# Shaping a minibinder for a MarR-type surface

How does a small helical protein grip a surface that is largely at ease in water? The target, an HTH marR-type domain-containing protein, presents a mostly helical site where arginines mingle with acids, hydroxyl groups and scattered nonpolar side chains. Any polar group that a binder buries there gives up water and needs something in return.

The structures and binding effects described here may be plausible, but all are computed rather than measured.

Target sequence: MAVQGSSDVLVDELYETTHQLRQFVEARLRTGGASVARLRAMRMLARAEQPLRMRDLSEMTGVAPRTTTSIVDSLERDGLVERVRHPHDRRAFLLRLTDKGLECHREAEEVDGRALAEATAGLGAQDRALLRDLLARIREATA

Starting binder: PSEALERLVELAERLAFRDLPSIGEDLEHVVDLVYDVAARDGEEAERIERKIEELLEDFREREGDRVDEFVAITREALAEVRREKRRRQ

Computed backbone of the complex, before any changes:
């Protein structure tokens, strides 16, 4: 068995693979009229148990406040997100997905999942199991 | 399909992953807005263009000259979109 490459080579390969996978998925999302940035914002809103403040969404996504406002404006313009007045602060608002937004989110998630399935279709069951184990150990070490 | 827009998408992905991961989603959102400008006309398109410029200025304040190429290609893509719109009118 060949000696595993240096740590520099492995790390570079992980970064490049992640980048290529991201590009692969984004190309398919744009063909279907969606984008990664919008999908991520909708994903955070869909997973939230309560409507979110703009600040909460910005912190959860790591996206700057001005950019977050712009994303939400775009989503609201398309009828995917709505602003609801904050019950305790009249000058503030909370964000949540509309019914249309929930459906759009589900559709984009399906495109995302199909693209990833395509990208990994060449991996057999044994290779998949090994890769999942290796990735889990990396996640555990960096938690 | 615009050459500058394709270059913008590729650059945004590289920056988001390698060079400027902390603002990767910010950069990708600007790409989305350029597509939005292309799909819209009139006052709405002009408002989105102004929003793009505000975000580009914010990026330059936060990252300095590291975003200069992204800013330049974004403006090039917008110019191409404007030219295509005028040709249709």
């Amino acid at each position: 068995m060949a000696v595993q490459g240096s740590s520099d080579v492995l790390v570079d390969e992980l970064y490049e693979t992640t980048h290529q996978l991201r590009q692969f998925v984004e190309a398919r999302l744009r063909t279907g009229g969606a984008s990664v940035a919008r999908l991520r914002a909708m994903r955070m809103l869909a997973r939230a148990e309560q409507p979110l403040r703009m600040r909460d969404l910005s912190e959860m996504t790591g996206v700057a406040p001005r950019t977050t406002t712009s994303i939400v404006d775009s989503l609201e313009r398309d009828g995917l997100v709505e602003r609801v007045r904050h019950p305790h602060d009249r000058r503030a608002f909370l964000l949540r997905l509309t019914d249309k937004g929930l459906e759009c989110h589900r559709e984009a998630e399906e495109v995302d999942g199909r693209a990833l399935a395509e990208a990994t279709a060449g991996l057999g069951a044994q290779d998949r199991a090994l890769l999942r184990d290796l990735l889990a150990r990396i996640r555990e070490a960096t938690a | 399909p615009s050459e500058a827009l394709e270059r913008l998408v590729e650059l945004a992905e590289r920056l988001a992953f390698r060079d400027l991961p902390s603002i990767g989603e910010d950069l990708e959102h600007v790409v989305d807005l350029v597509y939005d400008v292309a799909a819209r006309d009139g006052e709405e398109a002009e408002r989105i263009e102004r929003k793009i410029e505000e975000l580009l200025e914010d990026f330059r304040e936060r990252e300095g000259d590291r975003v200069d190429e992204f800013v330049a290609i974004t403006r090039e893509a917008l110019a191409e979109v404007r030219r295509e719109k005028r040709r249709r009118q």

Each mutant is compared with the parent sequence, meaning the best design up to that point.

## K51→L

The binder's K51, in helix 3, rests against the target's S70. What happens when it becomes leucine?

Computed binding goes down, and lysine stays. The mutant cannot be placed reliably on the target, so its contacts are unknown. A purely nonpolar side chain may be a poor match for these polar surroundings.

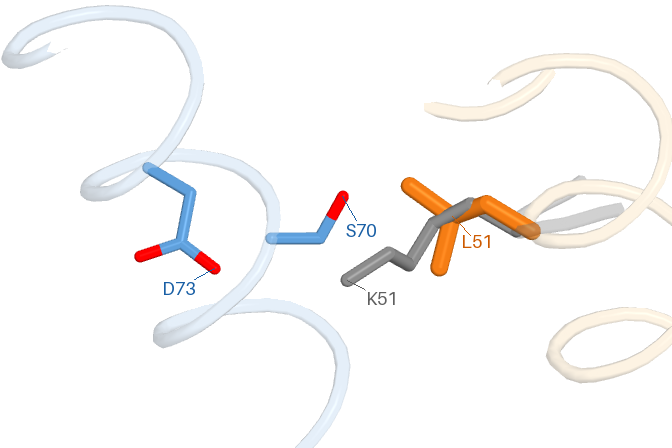
K51→L, with the old side chain in gray, the new one in orange, and target residues S70 and D73 in blue. In every panel, a dashed line is a polar contact in that particular model; some don't hold up in repeat predictions, and the text doesn't count them.

## E13→Q and K51→E

In binder helix 1, E13 touches the target's Q23 and lies near its like-charged E26, while binder K51 meets target S70. What comes of neutralizing the first and reversing the charge of the second?

The pair is predicted to boost binding greatly, and this mutant becomes the parent sequence. Q13 only grazes target Q23 and E26. E51 hydrogen-bonds to target S70 and forms a salt bridge with R77, despite the nearby acid D73. Binder E54 also gains a salt bridge with target R66, and L55 reaches S70. Relieved repulsion and new charge pairing are both likely contributors, though their shares cannot be separated.

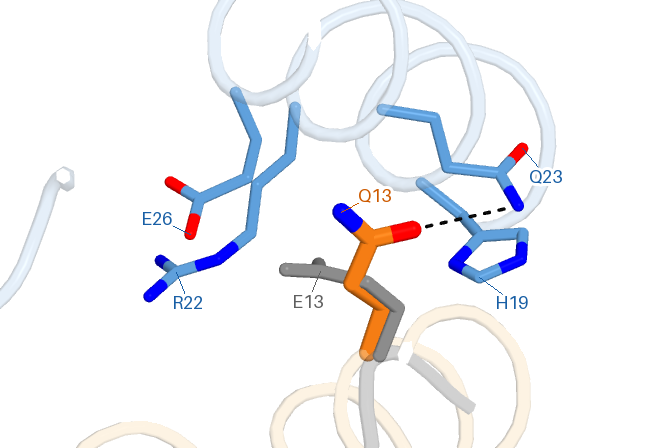
E13→Q beside target H19, R22, Q23 and E26.

## R18→Y

How does tyrosine fare in place of the binder's R18, which leans on target Y15 from helix 1?

The modelled interaction is essentially unchanged, so the parent sequence keeps arginine. Y18 hydrogen-bonds to target E16, perhaps just trading one contact for another of similar worth.

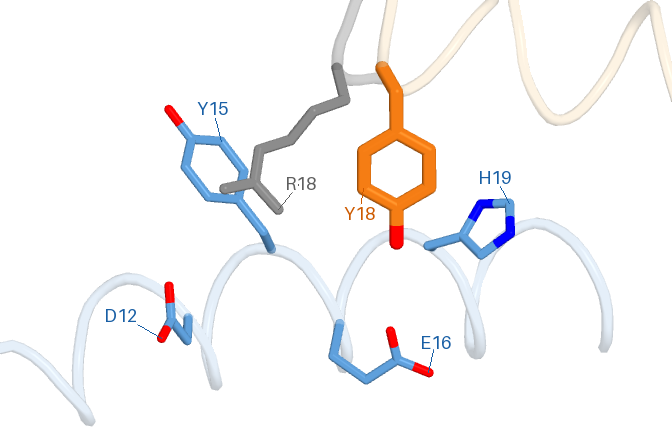
R18→Y with target D12, Y15, E16 and H19.

## E25→L and D26→E

In binder helix 2, E25 lies against target R40 and V63, forming a salt bridge with the arginine, and D26 hydrogen-bonds to target T67. What if the first turns nonpolar and the second grows longer?

The mutant outperforms the parent sequence in silico, and both substitutions are carried forward. L25 still touches target R40 and V63, without the salt bridge. Binder E26 keeps the bond to T67 and also reaches V63. Better nonpolar coverage around that valine may explain the pair's gain.

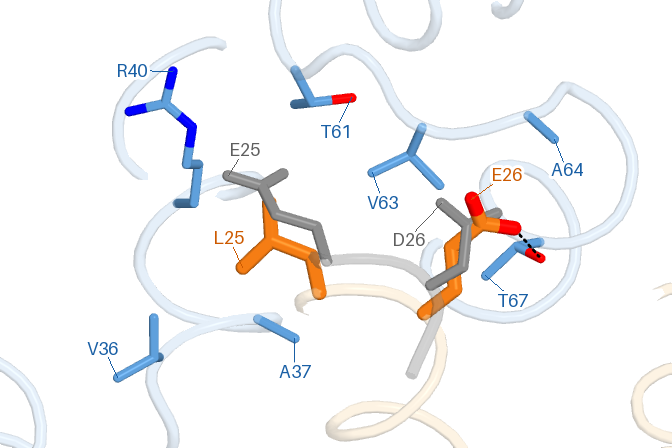
E25→L and D26→E facing target residues that include R40, V63 and T67.

## Q13→Y and L25→F

Binder Q13 contacts target Q23, and L25 sits against target R40 and V63. What do aromatic rings do at both positions?

Computed binding holds about level, and neither is kept. Y13 touches Q23 and hydrogen-bonds to target E26, while F25 leaves V63 to lie among target R22, V36, A37 and R40. The added contacts may only offset the cost of fitting bulkier groups.

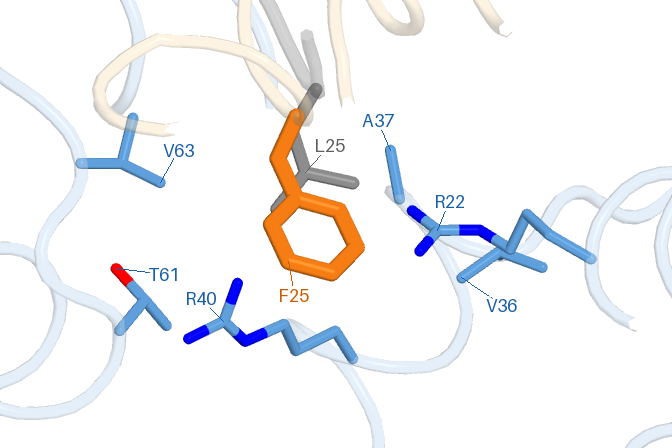
L25→F amid target R22, V36, A37, R40, T61 and V63.

## F17→L and D36→S

The binder's F17, in helix 1, covers target Y15, E16 and H19. Its D36, in helix 2, hydrogen-bonds to target S74 and pairs with R77, close to the acid D78. How does shrinking both play out?

There is little difference in silico, and the parent sequence stands. L17 meets target T18 and H19, while S36 makes no lasting contact. Relief from the repulsion with D78 might balance the lost bonds, or the two substitutions might offset each other.

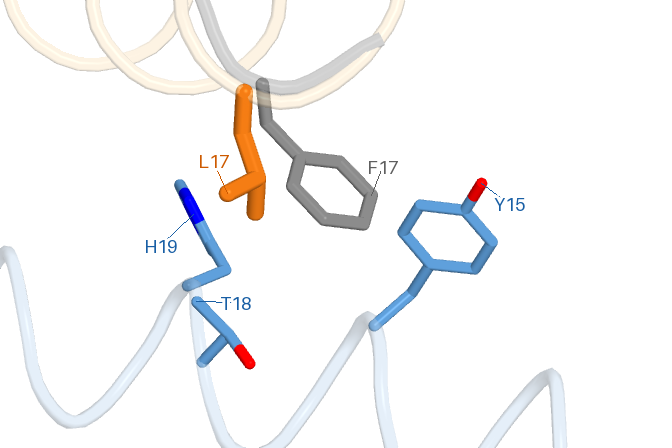
F17→L near target Y15, T18 and H19, with the old binder overlaid on the new pose.

## I48→F and L55→Y

Along binder helix 3, I48 touches target R77, and L55 nestles against R66, T67 and S70. What follows when both become aromatic?

The modelled interaction gets much weaker, and the mutant is dropped. F48 still meets R77, and Y55 keeps R66 and hydrogen-bonds to T67 but loses S70. Binder E51 also fits less closely against S70, and binder E26 leaves target V63. One or both rings probably disturb how the helices sit.

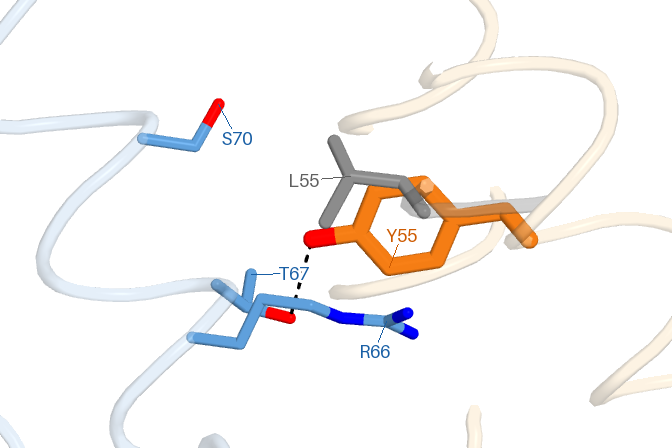
L55→Y next to target R66, T67 and S70.

## R18→Y

With L25 and E26 now in the binder, its R18 only brushes target Y15. What does tyrosine do in this setting?

Computed binding goes up, and Y18 joins the parent sequence. It hydrogen-bonds to target E16 as before, but now also lies against H19, while binder F17 shifts from E16 to T18. The ring's contact with H19 may be what separates this result from the earlier neutral one. The value of a substitution can depend on the rest of the sequence.

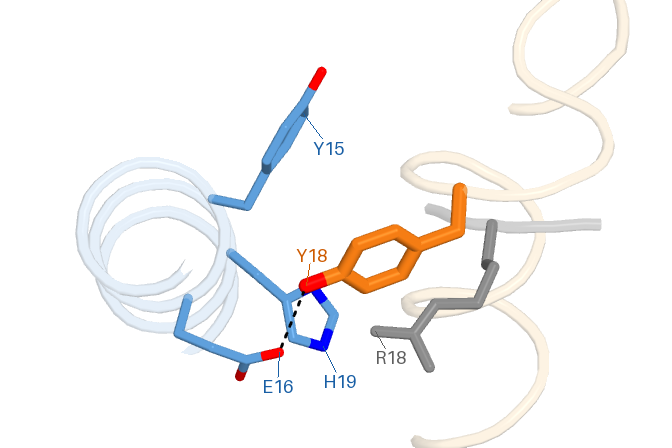
R18→Y alongside target Y15, E16 and H19.

## H29→T and D58→E

Binder H29, in helix 2, spans target T67, S70 and I71 and hydrogen-bonds to the serine. D58, in helix 3, touches target R66. What is the effect of threonine at 29 and glutamate at 58?

Together they are predicted to diminish binding and are set aside. E58 gains a salt bridge with R66, but T29 reaches only T67 and I71, and binder L55 also loses S70. The looser hold on that serine seems to outweigh the new charge pair.

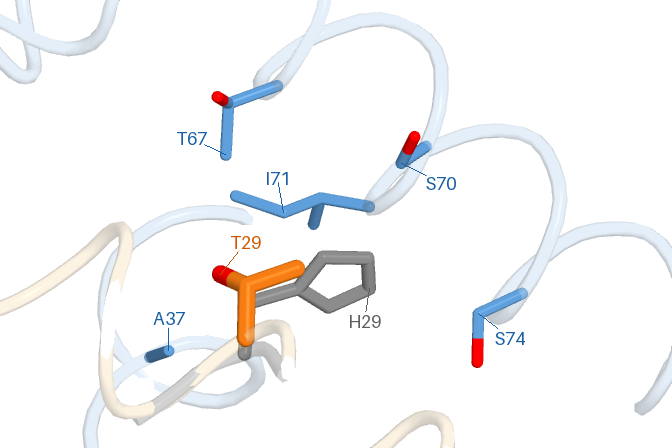
H29→T with target A37, T67, S70, I71 and S74.

## Y35→W and L55→Q

The binder's Y35 rests on target R30 from helix 2, and L55 contacts target R66, T67 and S70. How do a larger ring at 35 and an amide at 55 compare?

This mutant underperforms badly in silico and is not retained. W35 stays on R30, but Q55 merely skims T67 and S70. Binder E51 loses its salt bridge with target R77, and D58 parts from R66. The losses cluster in helix 3, suggesting that leucine helps seat it, although tryptophan may share the blame.

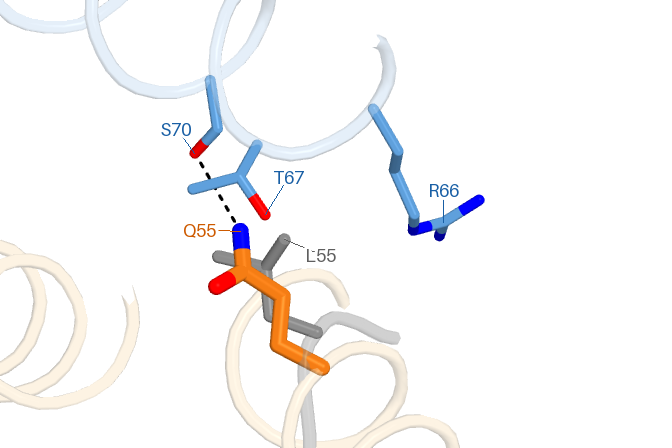
L55→Q opposite target R66, T67 and S70.

## Q13→R and F17→H

Binder Q13 now hydrogen-bonds to target Q23 and E26, and F17 lies across Y15, T18, H19 and R22. What happens with arginine and histidine in their places?

The modelled interaction gets weaker, leaving the parent sequence as it is. R13 forms a salt bridge with target E26 but approaches the positive R30. H17 retains only H19 and R22, and the binder's Y18 and Y35 lose their links to target E16 and R30. Charge repulsion and reduced ring contact could both contribute.

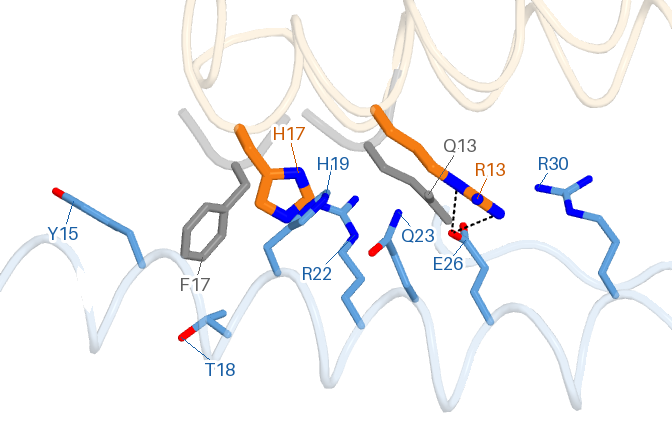
Q13→R and F17→H along target Y15, T18, H19, R22, Q23, E26 and R30.

## Q13→R and E51→A

Binder Q13 bonds to target Q23 and E26, while E51 engages S70 and R77. What if arginine at 13 comes with alanine at 51?

Computed binding drops, and neither substitution is adopted. R13 pairs with target E26 but gives up Q23, A51 has no stable partner, and binder Y35 slips off target R30. Losing the glutamate's polar bonds is a likely cost, though it is not tested alone.

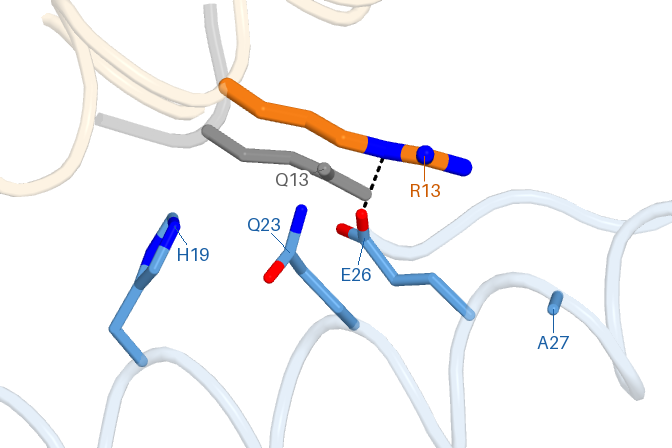
Q13→R near target H19, Q23, E26 and A27.

## I48→K and E51→D

The binder's I48 and E51 both meet target R77, and E51 also bonds to S70. How does the design respond to lysine at 48 and a shorter acid at 51?

It underperforms in silico, so I48 and E51 remain. D51 preserves the hydrogen bond to S70, and K48 makes glancing contact with target S74, but neither engages R77. Aspartate may be too short to reach the arginine, and lysine's charge would tend to keep it away.

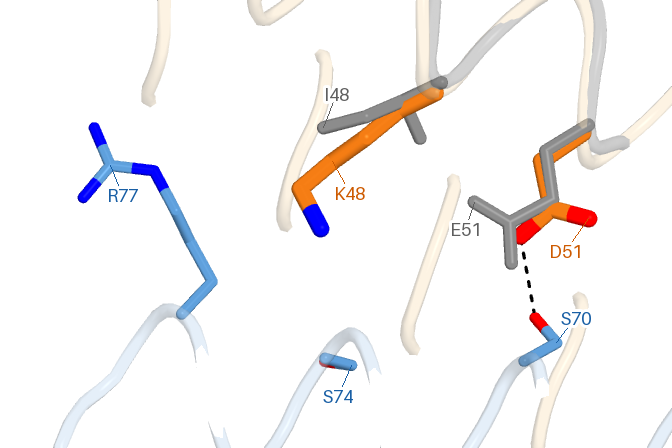
I48→K and E51→D by target S70, S74 and R77.

## F17→Y and H29→Y

Binder F17 covers target Y15, T18, H19 and R22, and H29 fits against T67, S70 and I71. What does tyrosine bring to each?

The combination is predicted to diminish binding and goes no further. Y17 hydrogen-bonds to target E26 but leaves Y15 and T18. Y29 keeps the histidine's partners and extends to target A37, R38 and S74, while binder D36 loses its bond to S74 and I48 loses R77. The larger ring at 29 may gain contacts at its neighbours' expense.

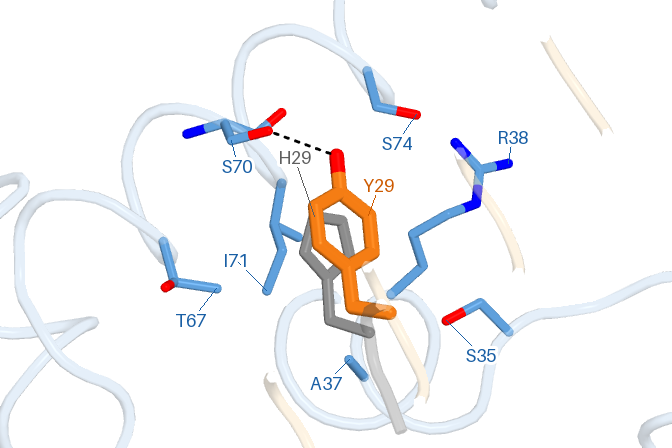
H29→Y among target S35, A37, R38, T67, S70, I71 and S74.

## H29→Y and E51→R

Binder H29 and E51 each hydrogen-bond to target S70, and E51 pairs with R77. What results from making them tyrosine and arginine?

Computed binding falls steeply, and the mutant is discarded. No trustworthy arrangement of the complex emerges, so contacts cannot explain the result. Repulsion between R51 and target R77 is a reasonable guess, possibly compounded by crowding at 29.

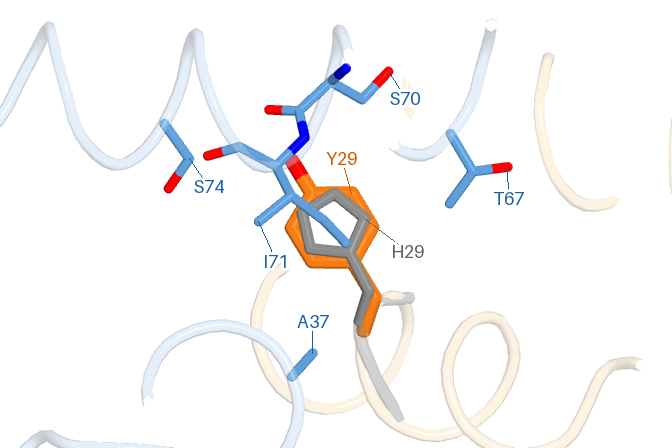
H29→Y with target A37, T67, S70, I71 and S74.

## D32→L and D58→Q

In binder helix 2, D32 forms a salt bridge with target R30 and a hydrogen bond with S35, while D58 in helix 3 touches target R66. What does removing both charges do?

The modelled interaction weakens, and both aspartates stay. L32 lies against target R38 instead, and Q58 keeps R66 while hydrogen-bonding to T67. Binder Y18 and D36 lose their hydrogen bonds, and H29 leaves T67. Leucine's new contact probably fails to repay the lost polar ones.

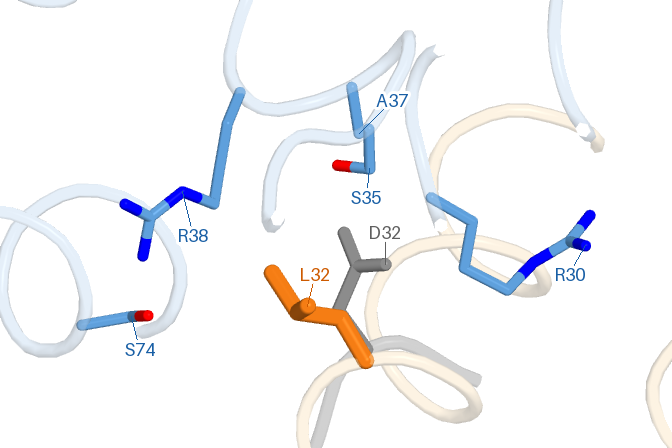
D32→L beside target R30, S35, A37, R38 and S74.

## E26→D and H29→Y

Binder E26 touches target V63 and bonds to T67, a helical turn from where H29 meets T67, S70 and I71. How does a return to aspartate combine with tyrosine at 29?

The mutant underperforms by a wide margin in silico, and the parent sequence is kept. Both new residues hold the old partners, with D26 adding a hydrogen bond to the backbone of target A64, and Y29 reaching A37 and the S70 backbone. Elsewhere, binder Y35 loses target R30, D36 loses its bond to S74, and binder R47 comes up against the like-charged R77. A shifted binder is a possible cause, but the local contacts do not explain so large a drop.

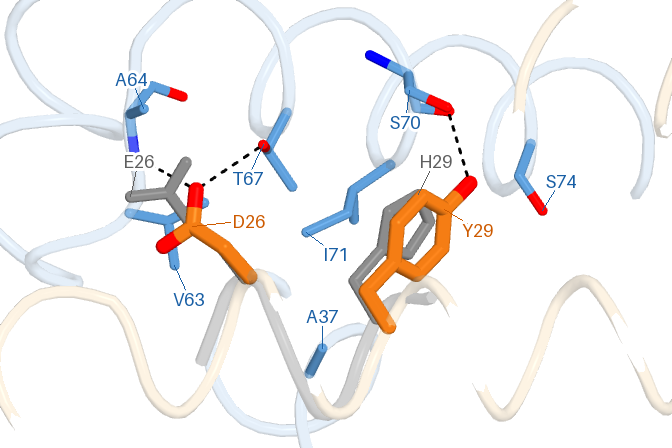
E26→D and H29→Y facing target A37, V63, A64, T67, S70, I71 and S74.

## Which design ranks highest?

The best design carries E13→Q, R18→Y, E25→L, D26→E and K51→E. Its interface is modelled with confidence, and it far outperforms the starting binder in silico.

Final binder: PSEALERLVELAQRLAFYDLPSIGLELEHVVDLVYDVAARDGEEAERIEREIEELLEDFREREGDRVDEFVAITREALAEVRREKRRRQ

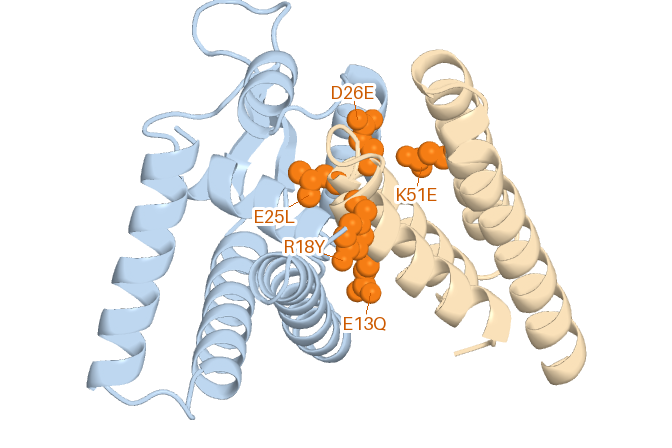
The final complex, with the target in pale blue, the binder in pale orange, and side chains that differ from the start as orange spheres.

## What does this target want from a binder?

In binder helix 1, the predictions favor a neutral hydrogen-bonding residue such as Q13 opposite target Q23 and E26, a nonpolar one such as F17 against T18 and H19, and Y18 reaching E16 and H19.

In helix 2, they favor nonpolar L25 together with E26, covering target V63 and bonding to T67. H29 appears well sized to bond to target S70 while touching T67 and I71, and acidic D32 and aromatic Y35 attend to target R30.

In helix 3, they favor E51, an acid long enough to link target S70 and R77, with aliphatic I48 and L55 on either side and acidic E54 and D58 toward target R66.

The predictions disfavor positive or nonpolar residues at binder position 51, as well as mutants carrying arginine at 13, threonine or tyrosine at 29, leucine at 32, or tyrosine or glutamine at 55. Most of these lessons come from paired substitutions, so they are tentative for any single position. Overall, the favored designs match local charge and keep all three helices seated, while a new contact that displaces existing ones is seldom rewarded.